# Nanobody mutations against a PIN family protein

The target is a putative toxin-antitoxin system toxin component, PIN family, from unclassified Candidatus Kentron.

Target sequence: MRVFLDTNVLAAAFATRGLCSDLFEEVLKNHDPVLSIAILAELKRVLAKKFGIPDDRIGEILDLLGSSSYISVPGREPSYPITDSDDMSHLCAAENAGCAVFITGDKELQALDPIGAMRVLSPRGFWEMFELSRP

Starting nanobody, numbered sequentially along the chain: QVQLQESGGGLVQAGGSLRLSCAASGSISSIDSMGWYRQAPGKEREFVAGILKSGITFYADSVKGRFTISRDNDTVYLQMNSLKPEDTAVYYCAAADGLDLTRPEDVDYWGQGTQVTVSS

Computed backbone of the complex, before any changes:
């Protein structure tokens, strides 16, 4: 299924060890990762400024994400009950791509769950949902 | 400063093809993304397609599968196939120092525009 990954999830996946790195590998293996250009731009800034990752390594991460993910562009006319235009753009891109799940560490966004047919889950919430369904 | 020069616009019948070109010149070393917007009469300028310096491409839904963006050094091309009357617009080359070309407020440089007219 199509799964949209928020910046905070991707940053944790590549800059730390733990649940988000395991979750990212699961999504690559068994699902269809979806991102937007806005997520890639935000991720570049976060990896450089917060985690101090060298530019050539960041380039490798972005190339991997671009070649392994569907890159969605936001649709017109956002309809979500939030005011942050960046979050609006991310949710629009995810819904426009027909994502079944939007994975985020942001509790304000998680509180919107569900948005139409799309679930808005924490990394742990997503992992637990699919652990029960594994053979 | 960066200058963007579009070419390749014109009149074509529905189902036809056109190829737009945009040559960038000037202080282009900082350009991370290039692409195309379009504006139909009475409508807002809308994103069409973009390409990053790395080669990653991205498209508006209305053109996916019909349009292909590509880059050769400082020139960006938009191959437009299976054209429809609703593709009629002025097409603007766009360039940005950042990655997210999909936001018009983040576009740093605009071309003058080239008219594309698709007759039914």
């Amino acid at each position: 299924m199509r799964v949209f990954l928020d910046t905070n999830v991707l940053a944790a996946a590549f800059a730390t060890r733990g649940l988000c790195s395991d979750l990212f590998e699961e999504v690559l293996k068994n699902h269809d990762p979806v991102l937007s250009i806005a997520i890639l731009a935000e991720l570049k800034r976060v990896l450089a400024k917060k985690f101090g990752i060298p530019d050539d390594r960041i380039g490798e991460i972005l190339d991997l994400l671009g070649s392994s993910s569907y890159i969605s562009v936001p649709g017109r006319e956002p309809s979500y009950p939030i005011t942050d235009s960046d979050d609006m753009s991310h949710l629009c891109a995810a819904e426009n791509a027909g994502c079944a799940v939007f994975i985020t560490g942001d509790k304000e966004l998680q509180a919107l769950d569900p948005i139409g047919a799309m679930r808005v889950l924490s990394p742990r919430g997503f992992w637990e949902m699919f652990e029960l369904s594994r053979p | 400063q960066v200058q963007l020069q579009e070419s390749g616009g014109g009149l074509v019948q529905a189902g036809g093809s056109l190829r737009l070109s945009c040559a960038a010149s000037g202080s282009i070393s900082s350009i991370d993304s290039m692409g195309w917007y379009r504006q139909a009469p009475g409508k807002e300028r809308e994103f069409v397609a973009g390409i990053l310096k790395s080669g990653i491409t991205f498209y508006a839904d209305s053109v996916k599968g019909r349009f292909t963006i590509s880059r050769d050094n400082d020139t960006v091309y938009l191959q437009m196939n299976s054209l429809k009357p609703e593709d009629t617009a002025v097409y603007y080359c766009a360039a940005a120092d950042g990655l997210d070309l999909t936001r018009p407020e983040d576009v740093d440089y605009w071309g003058q525009g080239t008219q594309v007219t698709v007759s039914s």

All structures and binding changes here are computed predictions, not experimental observations.

## F58Y

In the binder's CDR2, F58 rests against target residues I37, I71 and V73. What does adding a hydroxyl with F58Y do?

Prediction: Predicted binding is improved, and this mutant becomes the running best. Y58 keeps all three partners, while binder L52 gains contact with target I37 and binder R103 loses its salt bridge to target D86. The hydroxyl has no evident partner, so the benefit may come from altered packing.

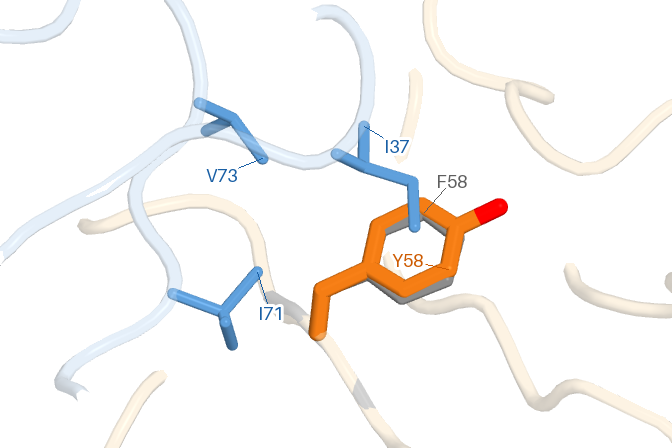
F58Y beside target I37, I71 and V73, with the old side chain gray, the new one orange and the target's residues blue. Here and below, any dashes link polar atoms that lie close in one sampled model; a bond that most other predictions lack is treated as absent in the text.

## Y58F and A96S

Binder Y58 touches target I37, I71 and V73, whereas A96 in CDR3 has no stable target contact. How do Y58F and A96S fare together?

Prediction: The pair gives a predicted loss. F58 keeps the same partners and S96 finds none, but binder L52 leaves target I37. Undoing the first mutation probably contributes, and the effect of A96S is unknown.

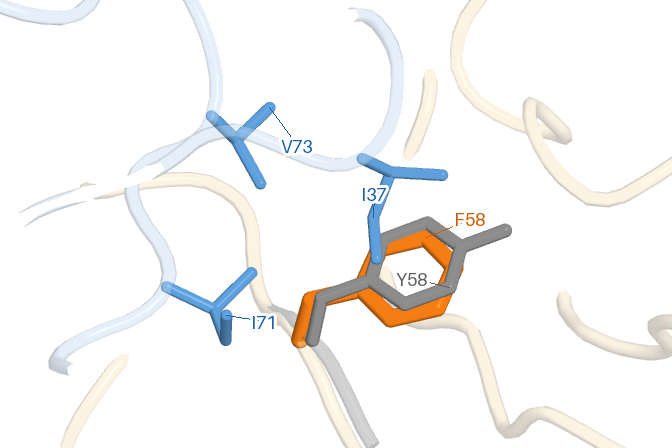
Y58F with target I37, I71 and V73.

## D100E

D100 in the binder's CDR3 lies against target I37 and A38. What happens when D100E lengthens it?

Prediction: This mutant is expected to be a weaker binder. E100 touches target A38 and A41 but leaves I37, suggesting that the same charge on a longer chain fits less well.

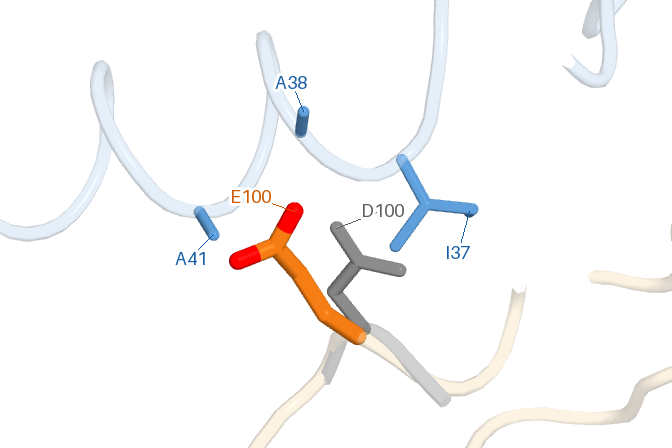
D100E with target I37, A38 and A41.

## Y58G

Binder Y58 covers target I37, I71 and V73. What follows when Y58G removes its side chain?

Prediction: Predicted binding is greatly reduced, and no reliable complex emerges. Glycine presumably leaves this hydrophobic patch uncovered.

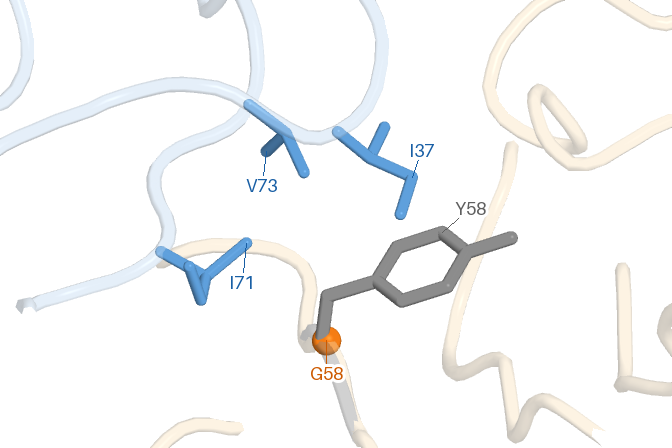
Y58G laid onto the earlier design's pose, near target I37, I71 and V73.

## Y58V

How does Y58V, a small hydrophobic substitute for the binder's ring, suit target I37, I71 and V73?

Prediction: The predicted loss is large, and the binder's placement is uncertain. Valine is probably too short to span the patch.

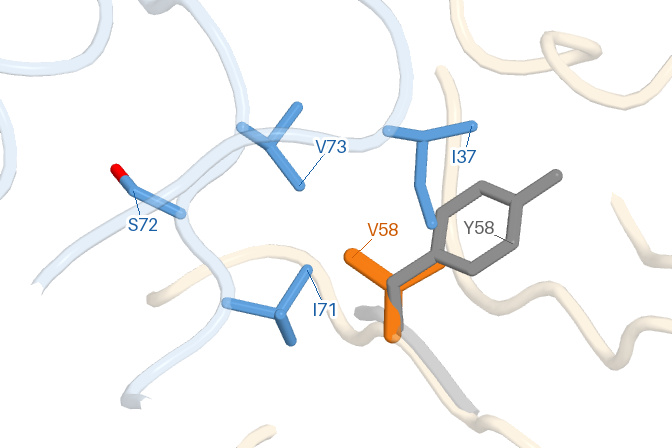
Y58V with target I37, I71, S72 and V73.

## S54N and L99F

The binder's S54 in CDR2 grazes target D63, and its L99 in CDR3 sits against target L40 and A41. What comes of combining S54N with L99F?

Prediction: Predicted binding is reduced. Yet N54 hydrogen-bonds to target D63, F99 reaches target I37, L40, A41, K44 and L62, and binder I56 picks up target L40. These added contacts do not explain the loss, and neither mutation can be singled out.

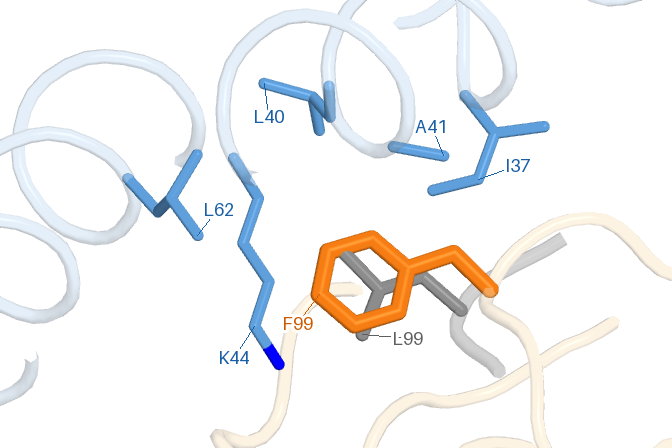
L99F with target I37, L40, A41, K44 and L62.

## D100V

Binder D100 is charged, while its target neighbors I37 and A38 are nonpolar. What is the effect of D100V?

Prediction: A weaker binder is expected. V100 retains only target I37. Aspartate's shape or charge may matter more than a hydrophobic match.

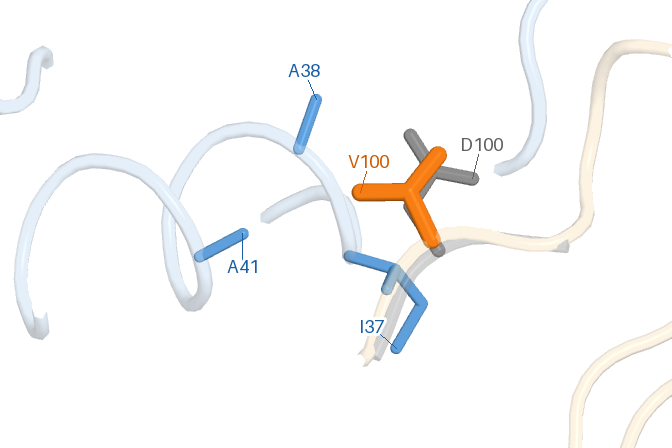
D100V with target I37, A38 and A41.

## I56T

I56 in the binder's CDR2 lies over target G66. How does the smaller, more polar side chain of I56T fare?

Prediction: It brings a predicted gain, and the running best now carries F58Y and I56T. T56 still meets target G66, so the contacts leave the gain unexplained. Threonine may sit more comfortably beside a glycine's exposed backbone.

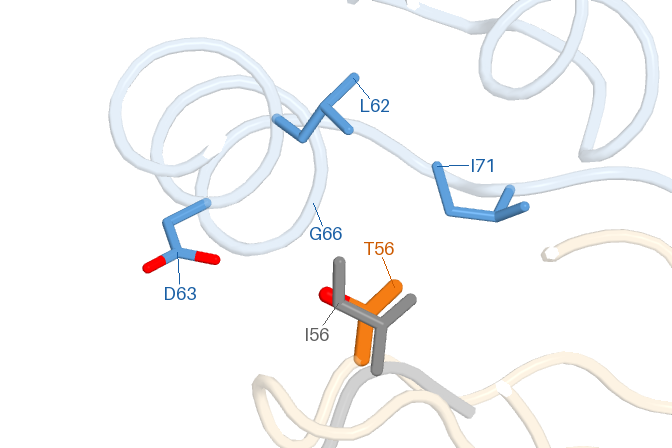
I56T with target L62, D63, G66 and I71.

## Y58M

Y58M offers target I37, I71 and V73 a flexible hydrophobic chain in place of the binder's ring. What results?

Prediction: Predicted binding is sharply reduced, with no dependable binding geometry. Methionine has reach but lacks the flat, rigid face this patch seems to favor.

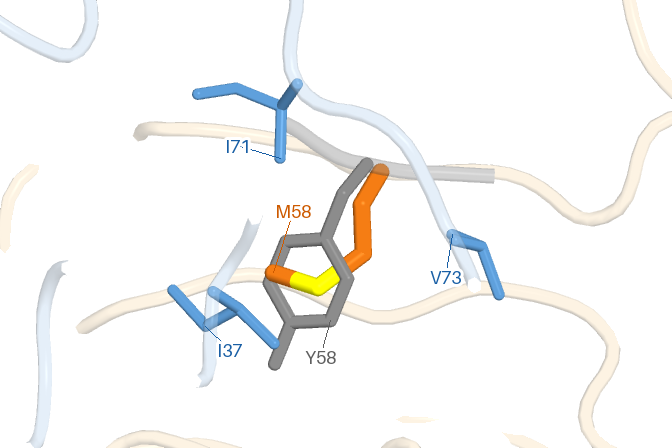
Y58M with target I37, I71 and V73.

## Y58P

What if Y58P puts proline where the binder's tyrosine meets target I37, I71 and V73?

Prediction: This mutant is expected to be a far weaker binder, and its position on the target is unresolved. Proline removes the aromatic surface and may also distort the binder's backbone.

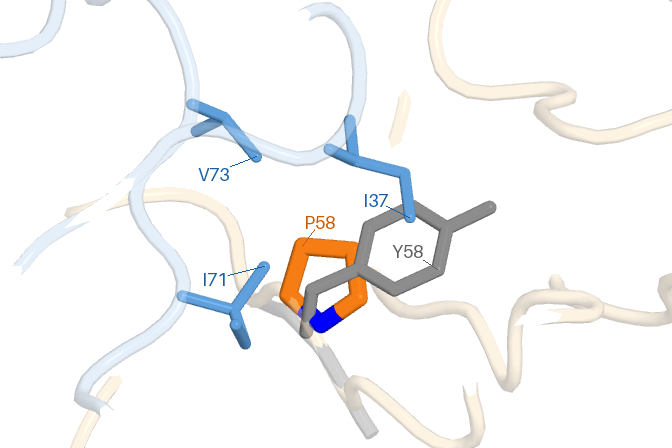
Y58P laid onto the earlier design's pose, near target I37, I71 and V73.

## L99N

In the running best, L99 nestles against L40, A41 and K44 on a target helix. What does the similarly sized but polar asparagine of L99N do?

Prediction: A large predicted loss follows, without a trustworthy complex. An amide is probably a poor match for two nonpolar residues and lysine's hydrocarbon stem.

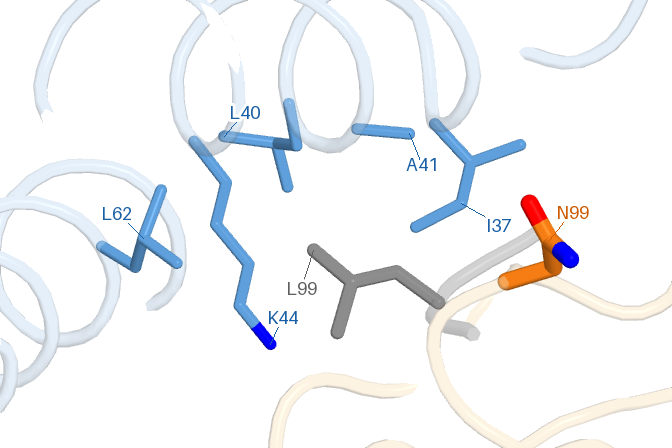
L99N laid onto the earlier design's pose, near target L40, A41 and K44.

## L99M

L99M keeps the binder hydrophobic where leucine meets target L40, A41 and K44. How does it compare?

Prediction: Predicted binding is strongly reduced. M99 holds target L40 and A41 but loses K44, while binder F47 gains target V73. Leucine's branched shape may matter, though these modest shifts hardly account for so large a loss.

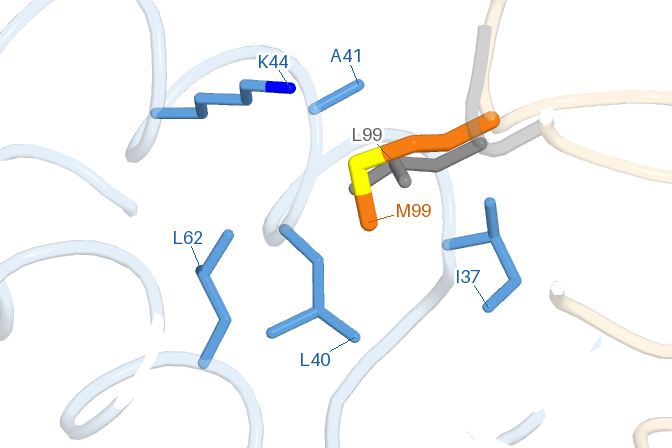
L99M with target L40, A41 and K44.

## Y58I

Y58I trades the binder's ring for a branched aliphatic chain opposite target I37, I71 and V73. What is the outcome?

Prediction: A much weaker binder is expected, with no convincing placement. As with valine and methionine, hydrophobicity alone appears insufficient.

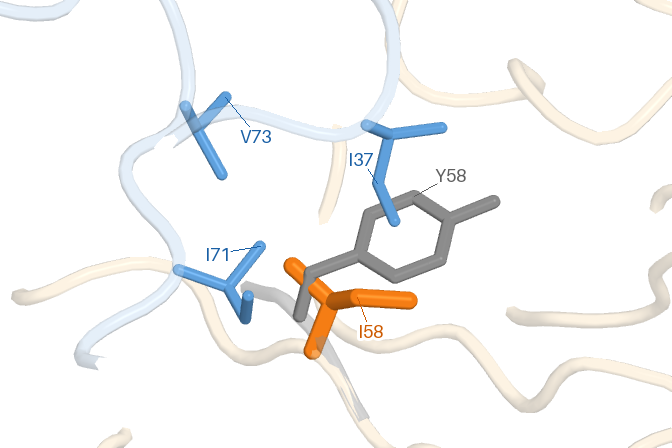
Y58I with target I37, I71 and V73.

## L99G

What happens when L99G removes the binder side chain that touches target L40, A41 and K44?

Prediction: The predicted loss is severe, and the complex is poorly defined. Glycine likely leaves a gap against the helix and may loosen CDR3.

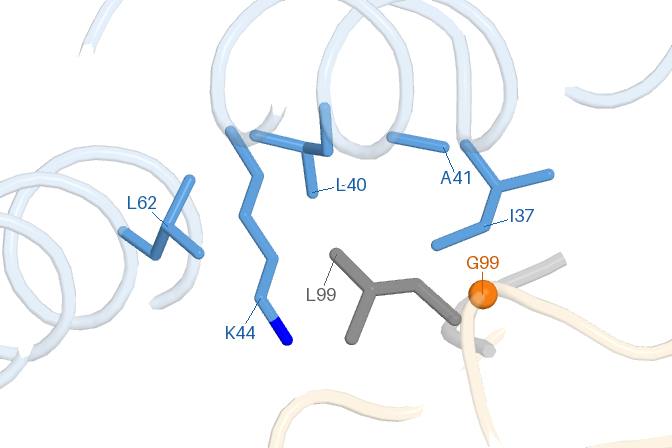
L99G laid onto the earlier design's pose, near target L40, A41 and K44.

## D32I and D100T

D32 in the binder's CDR1 forms a salt bridge with target K44, and binder D100 now touches just target I37. How do D32I and D100T act together?

Prediction: Predicted binding is greatly reduced, and no reliable arrangement is found. Isoleucine cannot form the salt bridge, a plausible cause, but D100T may share responsibility.

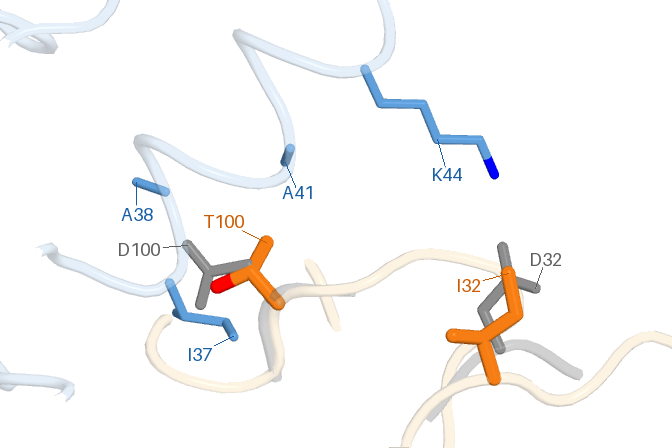
D32I and D100T with target I37, A38, A41 and K44.

## Y58R

Y58R swaps the binder's ring for a long, positively charged side chain at target I37, I71 and V73. How does it fare?

Prediction: This mutant is expected to be a far weaker binder, and its placement is doubtful. Arginine probably pays a price for burying charge against nonpolar residues.

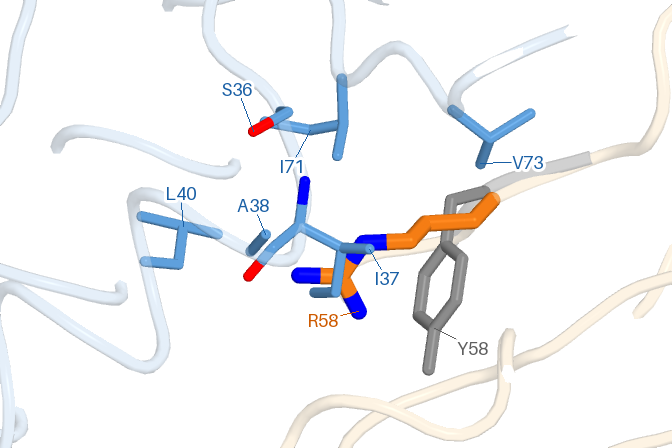
Y58R laid onto the earlier design's pose, near target I37, I71 and V73.

## Y59M and T102Y

The binder's Y59 in CDR2 only brushes target V73, while its T102 in CDR3 rests against that residue. What do Y59M and T102Y do together?

Prediction: Predicted binding is improved, and both mutations join the running best. M59 remains marginal to the interface. Y102 contacts target V73 and P74 and hydrogen-bonds to the backbone of G75. This wider hold on the target loop is a plausible explanation, though neither mutation is tested alone.

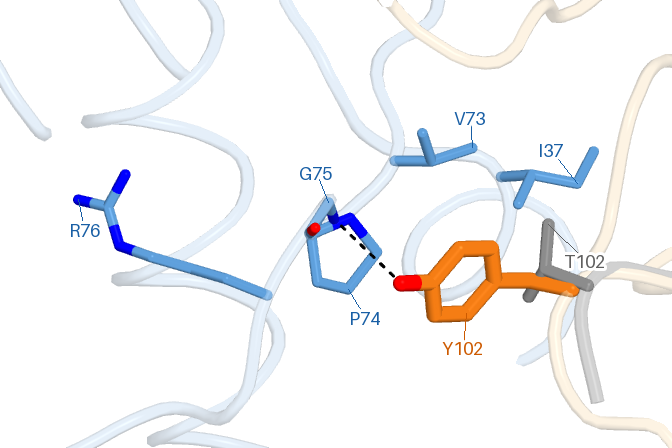
T102Y with target V73, P74 and G75.

## D100K

Binder D100 sits against target I37. What follows when D100K reverses its charge?

Prediction: There is a large predicted loss, and no credible complex. Lysine is both longer and positive, so together with the glutamate and valine mutants it suggests a preference for a short, acidic side chain.

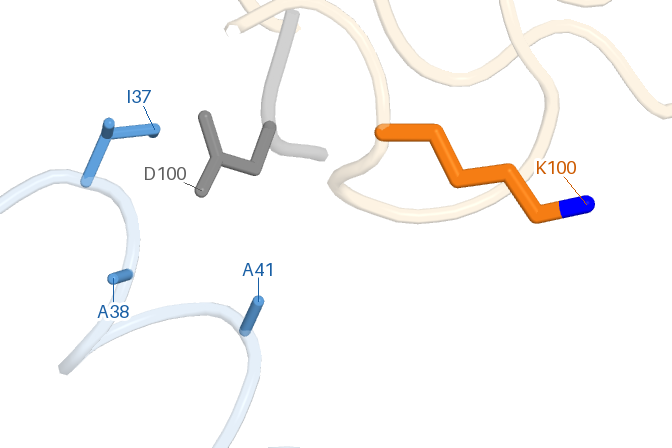
D100K laid onto the earlier design's pose, near target I37, A38 and A41.

## The overall best design

The best design carries I56T, F58Y, Y59M and T102Y. It is expected to be a much stronger binder than the starting nanobody, and its interface is modelled with confidence.

Final sequence: QVQLQESGGGLVQAGGSLRLSCAASGSISSIDSMGWYRQAPGKEREFVAGILKSGTTYMADSVKGRFTISRDNDTVYLQMNSLKPEDTAVYYCAAADGLDLYRPEDVDYWGQGTQVTVSS

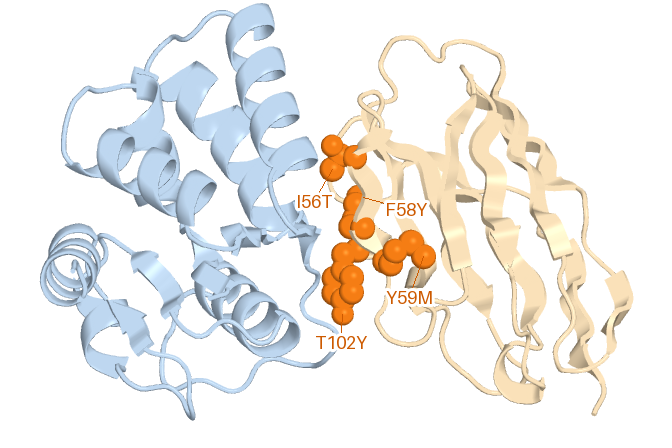
The whole final complex, with the target pale blue, the binder pale orange and the side chains that differ from the start as orange spheres.

## What this target wants from a binder

The predictions favor an aromatic ring at binder position 58, preferably tyrosine, over target I37, I71 and V73. They also favor leucine at 99 against target L40, A41 and K44, and aspartate at 100 beside target I37. Threonine is preferred to isoleucine at 56, over target G66. Tyrosine at 102, reaching target V73 through G75, is favored at least in company with M59.

Other binder contacts look worth keeping, though none is tested alone: the salt bridge from D32 to target K44, L52 against target I37, and framework hydrogen bonds from D61 to target N96 and from K64 to target Y70.

The predictions argue against nonaromatic residues at 58, against glycine, asparagine or methionine at 99, and against glutamate, valine or especially lysine at 100. Shape appears to matter as much as hydrophobicity, and extra contacts do not guarantee a predicted gain.